# Design review: a nanobody against a Chitinophagaceae DUF4468 protein

The starting design was a nanobody (VHH) modelled against the strands and neighboring loops of a DUF4468 domain-containing protein from Chitinophagaceae. All complexes were computed, and every binding outcome is a prediction drawn from them, not a measurement.

Target: MKHLILLLLPLAIYNEAAAQKKLKMDVIKESGDTIWSTSEQRIYIQAGGPKAVGDYLKTTVLKTKAGYSLGLEIQTGRTNTFTIGRGAAADIELIDGTIVTLQSNSDNASRISRLNYGCYIFAYYRVDAGAFKQLQASPVKMIRIHASIGNMDYQIREKFSEAIQEQLIRISQKE

Starting design: QVQLQESGGGLVQPGGSLRLSCAASGTDFPKTTMGWYRQAPGKERELVASIIGSVLEKYAESVEGRFTISRDNVKNTLYLQMNSLKPEDTAMYYCRDFKSNSWGQGTQVTVSS

Co-folded model of the target and the binder:
């Protein structure tokens, strides 16, 4: 019954609103393939100074028939360019103490911000079945990104700690 | 506004090779899902190959093993490497960004004996 299901859905959505923006899903259906993606969620922000953008970290999840990928967008107020190469690690420390290590699917280079006060980069990381199980089971404490300029560490505030977990759980329910 | 521009088409003999390029602007290229389509005279446009982020590549059965789709996220460019070309590969080739449903103007590939 549509009305009964809708009553249950509003309660579930309300209880899952850990991020500041409501999580949305996009779908592309083409030639027998279905591609789901989540809206981006900003899970880290550090204000910049008068002459530099702040730092942010945004996440999105992609679901295809080949599995899941985690997309990370990273902005920094540093003036250096940098890369995230194929196979470069992202270490995700969970609140339960588990460390999940993901590897970049591609070679990526930073781009200068349109505001001319920093740069940003985007990379997809493969989420295999084991990583999926661990990431959906616990909120995130910290993310370490391995890049050409060294490691970048992001402590995730409690209010953003469930964003990746919610993205993975919600997108896993899409067919 | 997304803009796509194909290049690299031309006339080639059967068995030859071509590499098509699609330069993209107005989009966040590393996040895109894109594909190559072709349309032969008198036929409907058909998907040739697609690439989903850096995650999954798909090919039409008629080109599998001969064509390779790839992307360069630094240059914002999508590629189609076409090897072992056959006369039936003669068509106008288009790139497409699936999310925005944007298309390029096309580049002609002609394979003639």
């Amino acid at each position: 019954m549509k009305h009964l299901i809708l009553l249950l859905l509003p309660l579930a959505i309300y209880n899952e609103a850990a991020a500041q923006k409501k999580l949305k899903m996009d779908v592309i259906k083409e030639s027998g393939d279905t591609i789901w993606s989540t809206s981006e969620q900003r899970i880290y922000i550090q204000a910049g100074g008068p002459k530099a953008v702040g730092d942010y970290l945004k996440t999105t999840v992609l679901k295809t028939k080949a599995g899941y990928s985690l997309g990370l967008e990273i902005q920094t107020g540093r003036t250096n360019t940098f890369t995230i190469g194929r196979g470069a690690a992202a270490d995700i420390e969970l609140i339960d103490g588990t460390i999940v290590t993901l590897q970049s699917n591609s070679d990526n280079a930073s781009r200068i911000s349109r505001l001319n006060y920093g740069c940003y980069i985007f990379a997809y990381y493969r989420v295999d079945a084991g990583a999926f199980k661990q990431l959906q089971a616990s909120p995130v404490k910290m993310i370490r990104i391995h890049a050409s300029i060294g490691n970048m560490d992001y402590q995730i505030r409690e209010k953003f700690s469930e964003a990746i977990q919610e993205q993975l759980i919600r997108i896993s329910q899409k067919e | 506004q997304v803009q796509l521009q194909e290049s690299g088409g031309g006339l080639v003999q059967p068995g030859g090779s071509l590499r098509l390029s699609c330069a993209a602007s107005g989009t966040d290229f590393p996040k895109t899902t894109m594909g190559w389509y072709r349309q032969a005279p008198g036929k409907e446009r058909e998907l040739v190959a697609s690439i989903i982020g850096s995650v999954l590549e798909k090919y039409a059965e008629s080109v599998e093993g001969r064509f390779t789709i790839s992307r360069d996220n630094v240059k914002n460019t999508l590629y189609l490497q076409m090897n072992s070309l056959k006369p039936e590969d003669t068509a106008m080739y288009y790139c497409r960004d699936f999310k925005s449903n944007s298309w390029g103007q096309g580049t002609q590939v002609t394979v003639s004996s």

Numbering is sequential along each chain and follows no antibody scheme.

In CDR1, K31 formed salt bridges with target E40 and E73 and lay against target F122. CDR2 spread from target D33 and I35 to the loops carrying target A66 and S106. In CDR3, F98 rested on target I28, while R96 paired with target E30, which also took a hydrogen bond from framework Y37. Each design below was made from, and compared with, the best one so far, called the template.

## CDR2 and the target surface around Y124 and S106

Variant G53L was predicted to lower affinity sharply. The glycine had only grazed target Y124, and with leucine the binder could not be placed reliably. The side chain may have been too long for the space, though there were no contacts to confirm this.

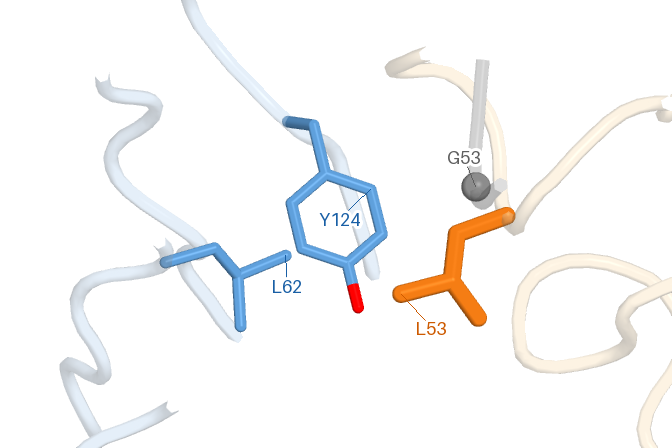
G53L beside target L62 and Y124, with the old side chain gray, the new one orange and target residues blue. The close-ups each come from a single predicted structure, whose polar contacts are dashed; the discussion ignores those that don't recur across predictions.

With G53V in place, the template was outperformed in predicted binding. Valine packed against target L62 and Y124, probably filling a small hydrophobic gap. In the framework, N73 gained a hydrogen bond to target S106, and V74 settled against target D107 and N108. This design became the template.

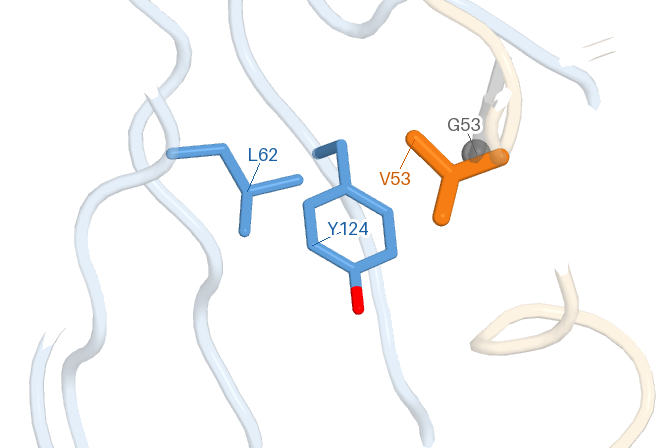
G53V beside target L62 and Y124.

S54V was a predicted regression from the template. Serine had hydrogen-bonded to target S106, whereas valine could only lean on target N105, S106 and Y124. The added packing apparently did not repay the loss of a hydroxyl beside this polar loop.

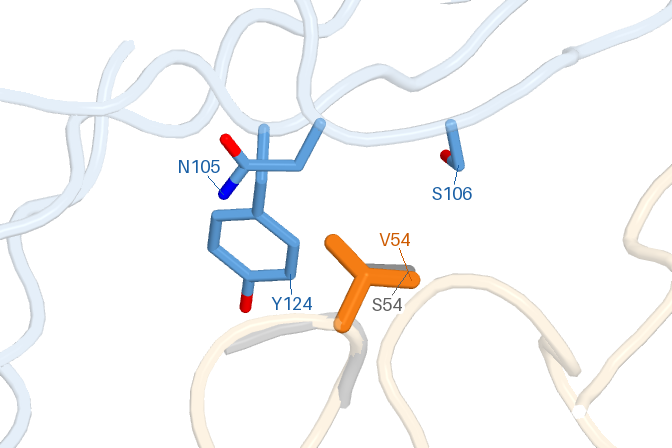
S54V with target N105, S106 and Y124.

The computed binding outcome for D28E/S54T/L56Y was a gain. T54 hydrogen-bonded to target N105, including through the backbone, and packed on target S106; threonine offers valine's branched shape while keeping a hydroxyl. Y56 retained leucine's contacts with target K65 and A66 and also reached target D33. Binder position 28, however, exchanged a salt bridge with target R111 for a place near the like-charged target E73, and N73 lost its bond to target S106. This design alone could not apportion credit, and all three swaps entered the template.

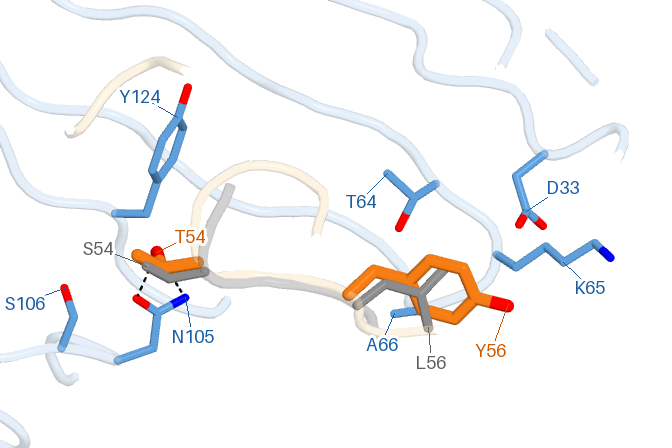
L56Y and S54T with target D33, K65, A66, N105 and S106.

The T54I variant seemed, in the model, to bind far less strongly than the template. Isoleucine lay against target S106 and Y124 but gave up the hydrogen bonds to target N105. Together with S54V, this suggested that the position needed a hydrogen-bonding side chain.

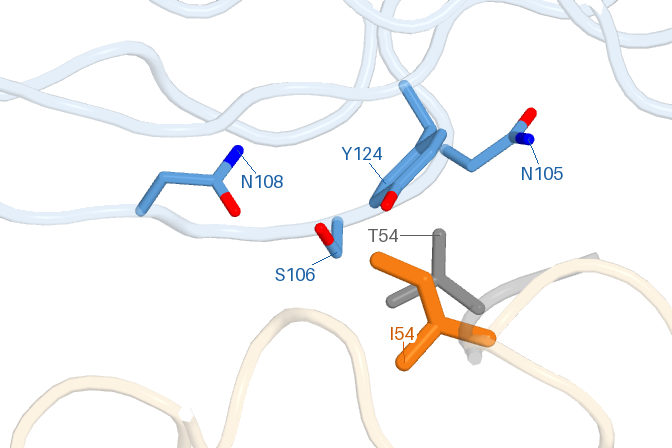
T54I with target N105, S106, N108 and Y124.

## The target's T64–A66 loop and the CDR1 patch

Carrying Y56M, the binder was expected to engage the target much as before. Methionine kept the packing on target D33 and A66 and dropped target K65, so the aromatic ring did not appear essential. The template retained tyrosine.

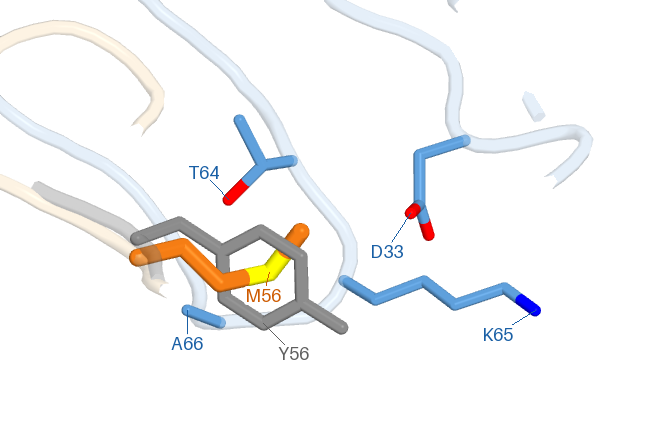
Y56M with target D33, T64, K65 and A66.

Variant P30Q/K31V/K58Y was predicted to be affinity-lowering. Q30 found a hydrogen bond to the backbone of target A109, and V31 packed on target F122 and Y124. But the salt bridges from K31 to target E40 and E73 disappeared, as did that from K58 to target D33, leaving Y58 against target S31. Lost charge pairing was a plausible cause, although no swap was tested alone.

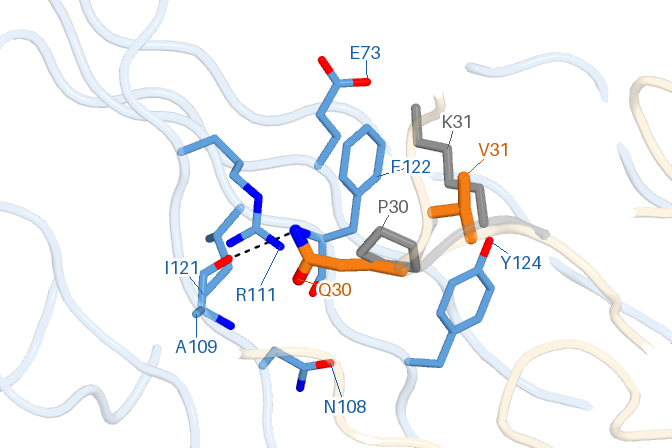
P30Q and K31V with target E73, A109, R111, F122 and Y124.

Set against Y56W, the template remained the better predicted binder. Tryptophan contacted target T64 and A66 but left target D33 and K65, and framework V74 lost target N108. Since methionine had also dropped target K65 without penalty, the larger ring's fit or the missing contact with target D33 was the likelier explanation.

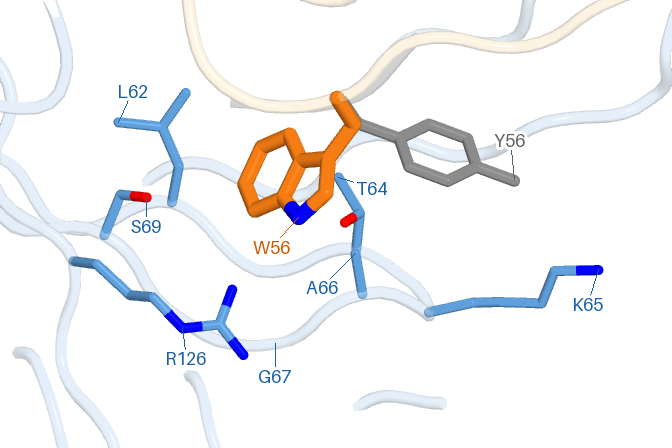
Y56W with target L62, T64, K65, A66 and S69.

## Around target I28, E30 and D33

R96F came out as a large regression in modelled binding. Arginine had formed a salt bridge with target E30, while phenylalanine found no lasting partner. An uncharged ring appeared to be a poor substitute opposite this carboxylate.

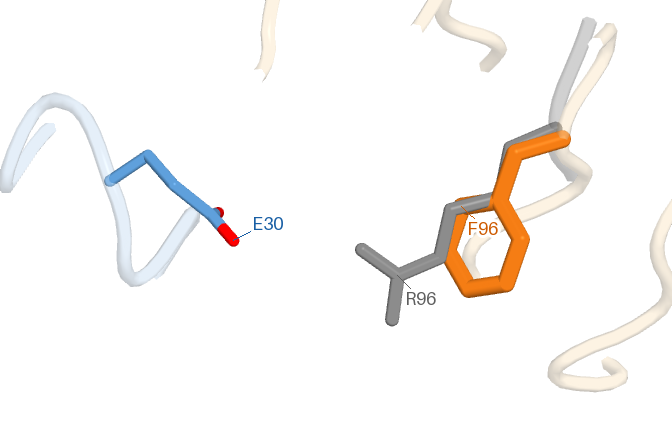
R96F opposite target E30.

For F29L/S50N/K58L, the predicted outcome was a heavy loss. In the template, F29 had only brushed target R111 and S50 target I28, while K58 packed on target S31 and paired with target D33. The variant had no dependable pose, so contacts could not show which swap was responsible.

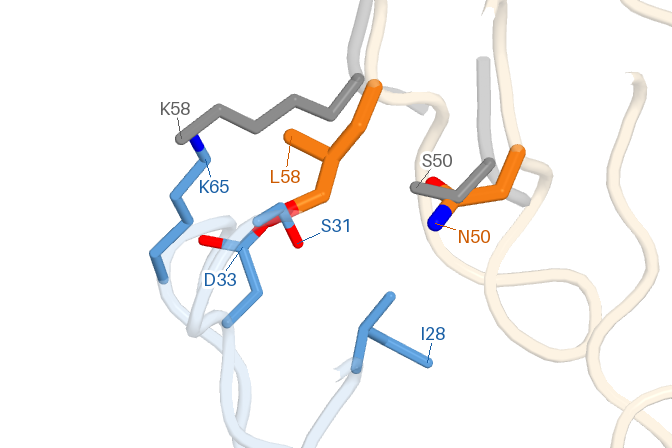
K58L and S50N with target I28, S31, D33 and K65.

The S50R variant appeared by computation to bind far more weakly than the template. It too could not be positioned with confidence. Serine's faint contact with target I28 had not necessarily meant spare room, and a long, charged side chain may have crowded the interface.

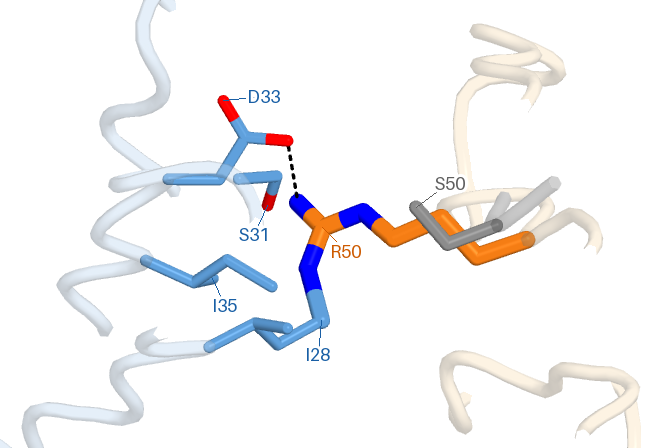
S50R with target I28, S31, D33 and I35.

## CDR1 and CDR2 over the target's strands

With E28D, the binder was predicted to bind about as readily as before, and E28 stayed in the template. Both acids sat near the like charge of target E73. This reversal suggested that the earlier gain from D28E/S54T/L56Y had come from one or both CDR2 swaps.

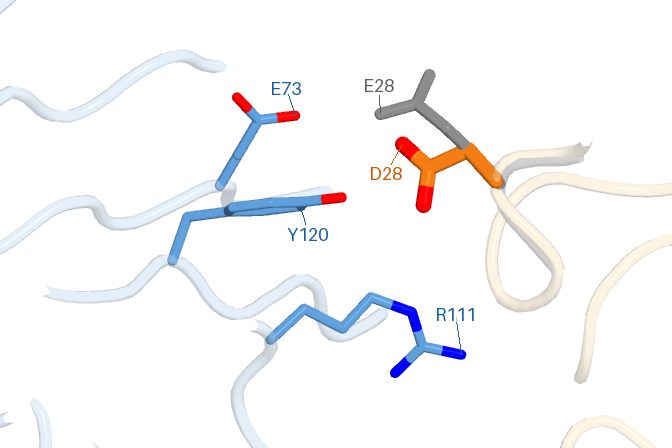
E28D with target E73, R111 and Y120.

Variant V55T was computed to lower affinity. Valine had made only glancing contacts, including with target T64, A66 and Y124, and threonine merely skimmed target R86, N105 and R126. Elsewhere, framework N76 lost a hydrogen bond to target R111 while N73 gained one to target S106. These mixed changes did not clearly explain the result.

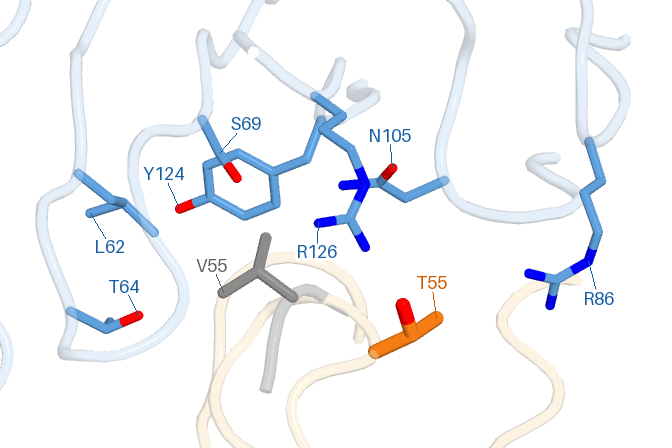
V55T with target T64, S69, R86, N105, Y124 and R126.

When V53F went in, the template was by far the better binder in the prediction. Valine had packed on target Y124, and phenylalanine touched both target L62 and Y124, so lost contact was not the explanation. Given the leucine result, the site probably accommodated only a compact side chain.

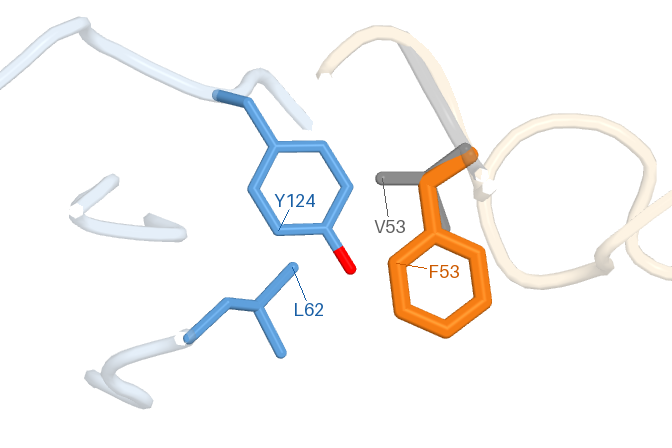
V53F beside target L62 and Y124.

P30Y/K31Y/I52Y marked a steep predicted decline from the template. Y30 kept proline's partners, target R111 and F122. Y31 stayed on target F122 but forfeited the salt bridges to target E40 and E73. Y52 hydrogen-bonded to target D26 and packed on target I35 and L62, while both it and F98 lost target I28. Lost charge and added bulk may each have contributed.

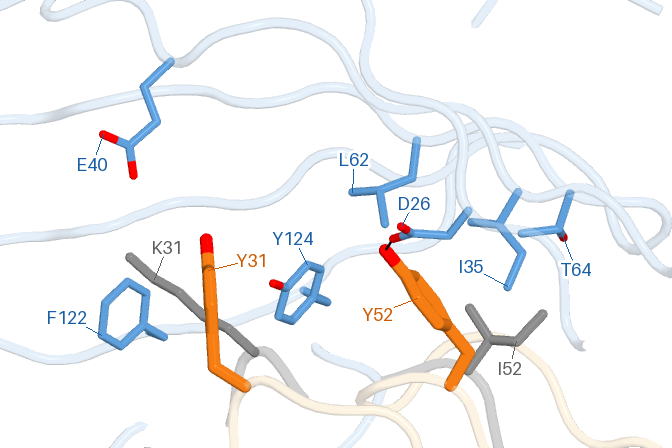
I52Y and K31Y with target D26, I35, E40, L62 and F122.

## CDR3 beside target K24 and D26

The modelled binding outcome for K99L, relative to the template, was a gain. Lysine had sat near the positive charge of target K24, whereas leucine packed against target D26, so relief of repulsion was a likely contributor. In CDR2, Y56 gained a hydrogen bond to target D33 and contact with target T64, and K58 added packing on target D33. K99L was carried into the template.

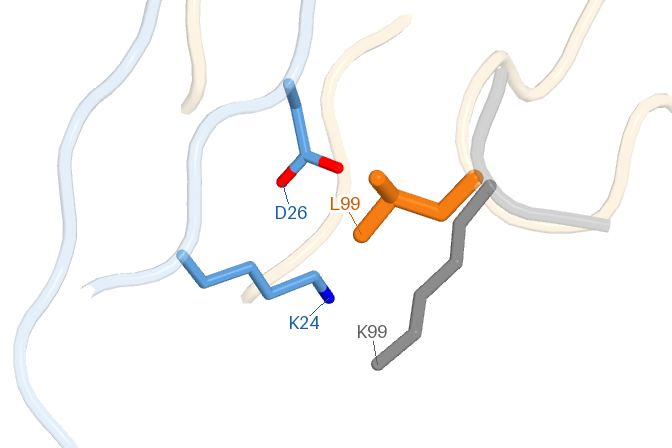
K99L with target K24 and D26.

## CDR2 between the target's loops

The P30G/T54G/Y56S variant seemed, as predicted, to bind much less strongly than the template. It yielded no trustworthy pose. The swaps removed a proline that lightly touched target F122, the threonine bonded to target N105, and the ring spanning target D33 and T64–A66. Lost contacts and the flexibility of the glycines were both possible causes.

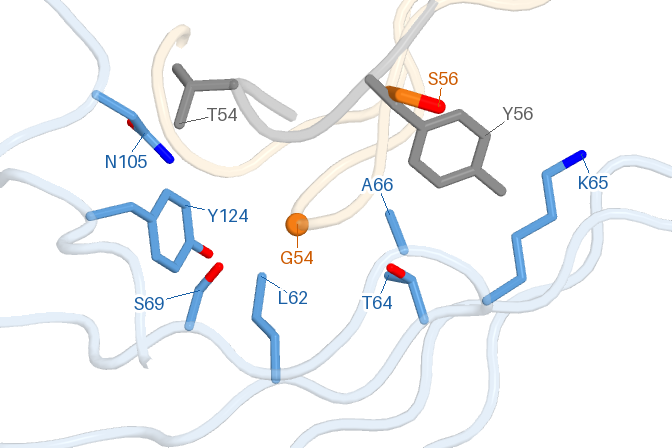
T54G and Y56S, laid onto the template's pose, with target T64, K65, A66, N105 and Y124.

Bearing Y56D, the binder was expected to bind far less readily. Aspartate hydrogen-bonded to target T64 and kept target A66 but lost target D33 and K65, and the backbone bond between T54 and target N105 also went. A short acid probably covered too little surface and may have been repelled by target D33.

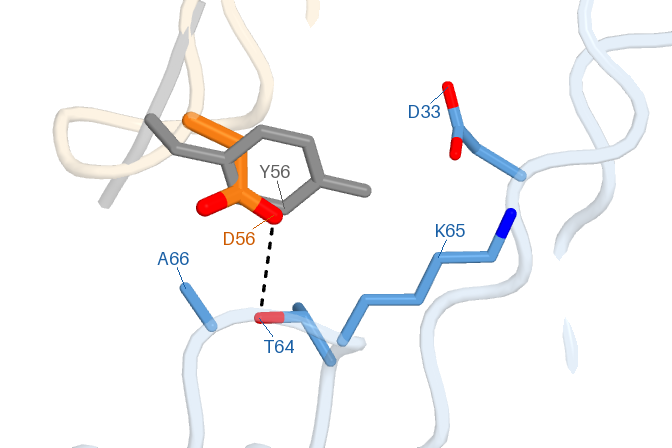
Y56D with target D33, T64, K65 and A66.

## The interface as a whole

The best design carried D28E/G53V/S54T/L56Y/K99L. It was predicted to bind far better than the starting design, and its interface was modelled with confidence.

Final design: QVQLQESGGGLVQPGGSLRLSCAASGTEFPKTTMGWYRQAPGKERELVASIIVTVYEKYAESVEGRFTISRDNVKNTLYLQMNSLKPEDTAMYYCRDFLSNSWGQGTQVTVSS

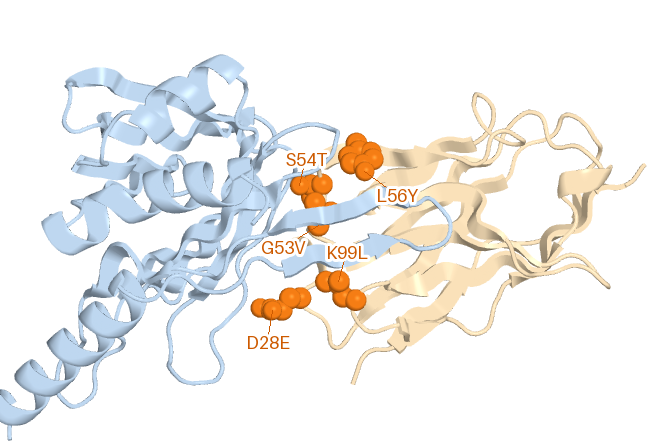
The final complex, with the target pale blue, the binder pale orange and side chains that differ from the start as orange spheres.

In CDR2, the predictions favored a compact valine at 53 against target L62 and Y124, a small hydroxyl-bearing residue at 54 beside target N105 and S106, and valine over threonine at 55. At binder position 56 they favored tyrosine or methionine, both of which reached from target A66 to D33.

They also favored charges matched to the target: R96 opposite target E30, and neutral leucine over lysine at 99 near target K24. K31, facing target E40 and E73, and K58, facing target D33, looked worth keeping, although they were changed only in combined swaps. Either acid served at binder position 28.

The choices they disfavored in the binder were leucine or phenylalanine at 53, purely hydrophobic side chains at 54, tryptophan or aspartate at 56, arginine at 50, and exchanging the salt bridge at 96 for an aromatic ring.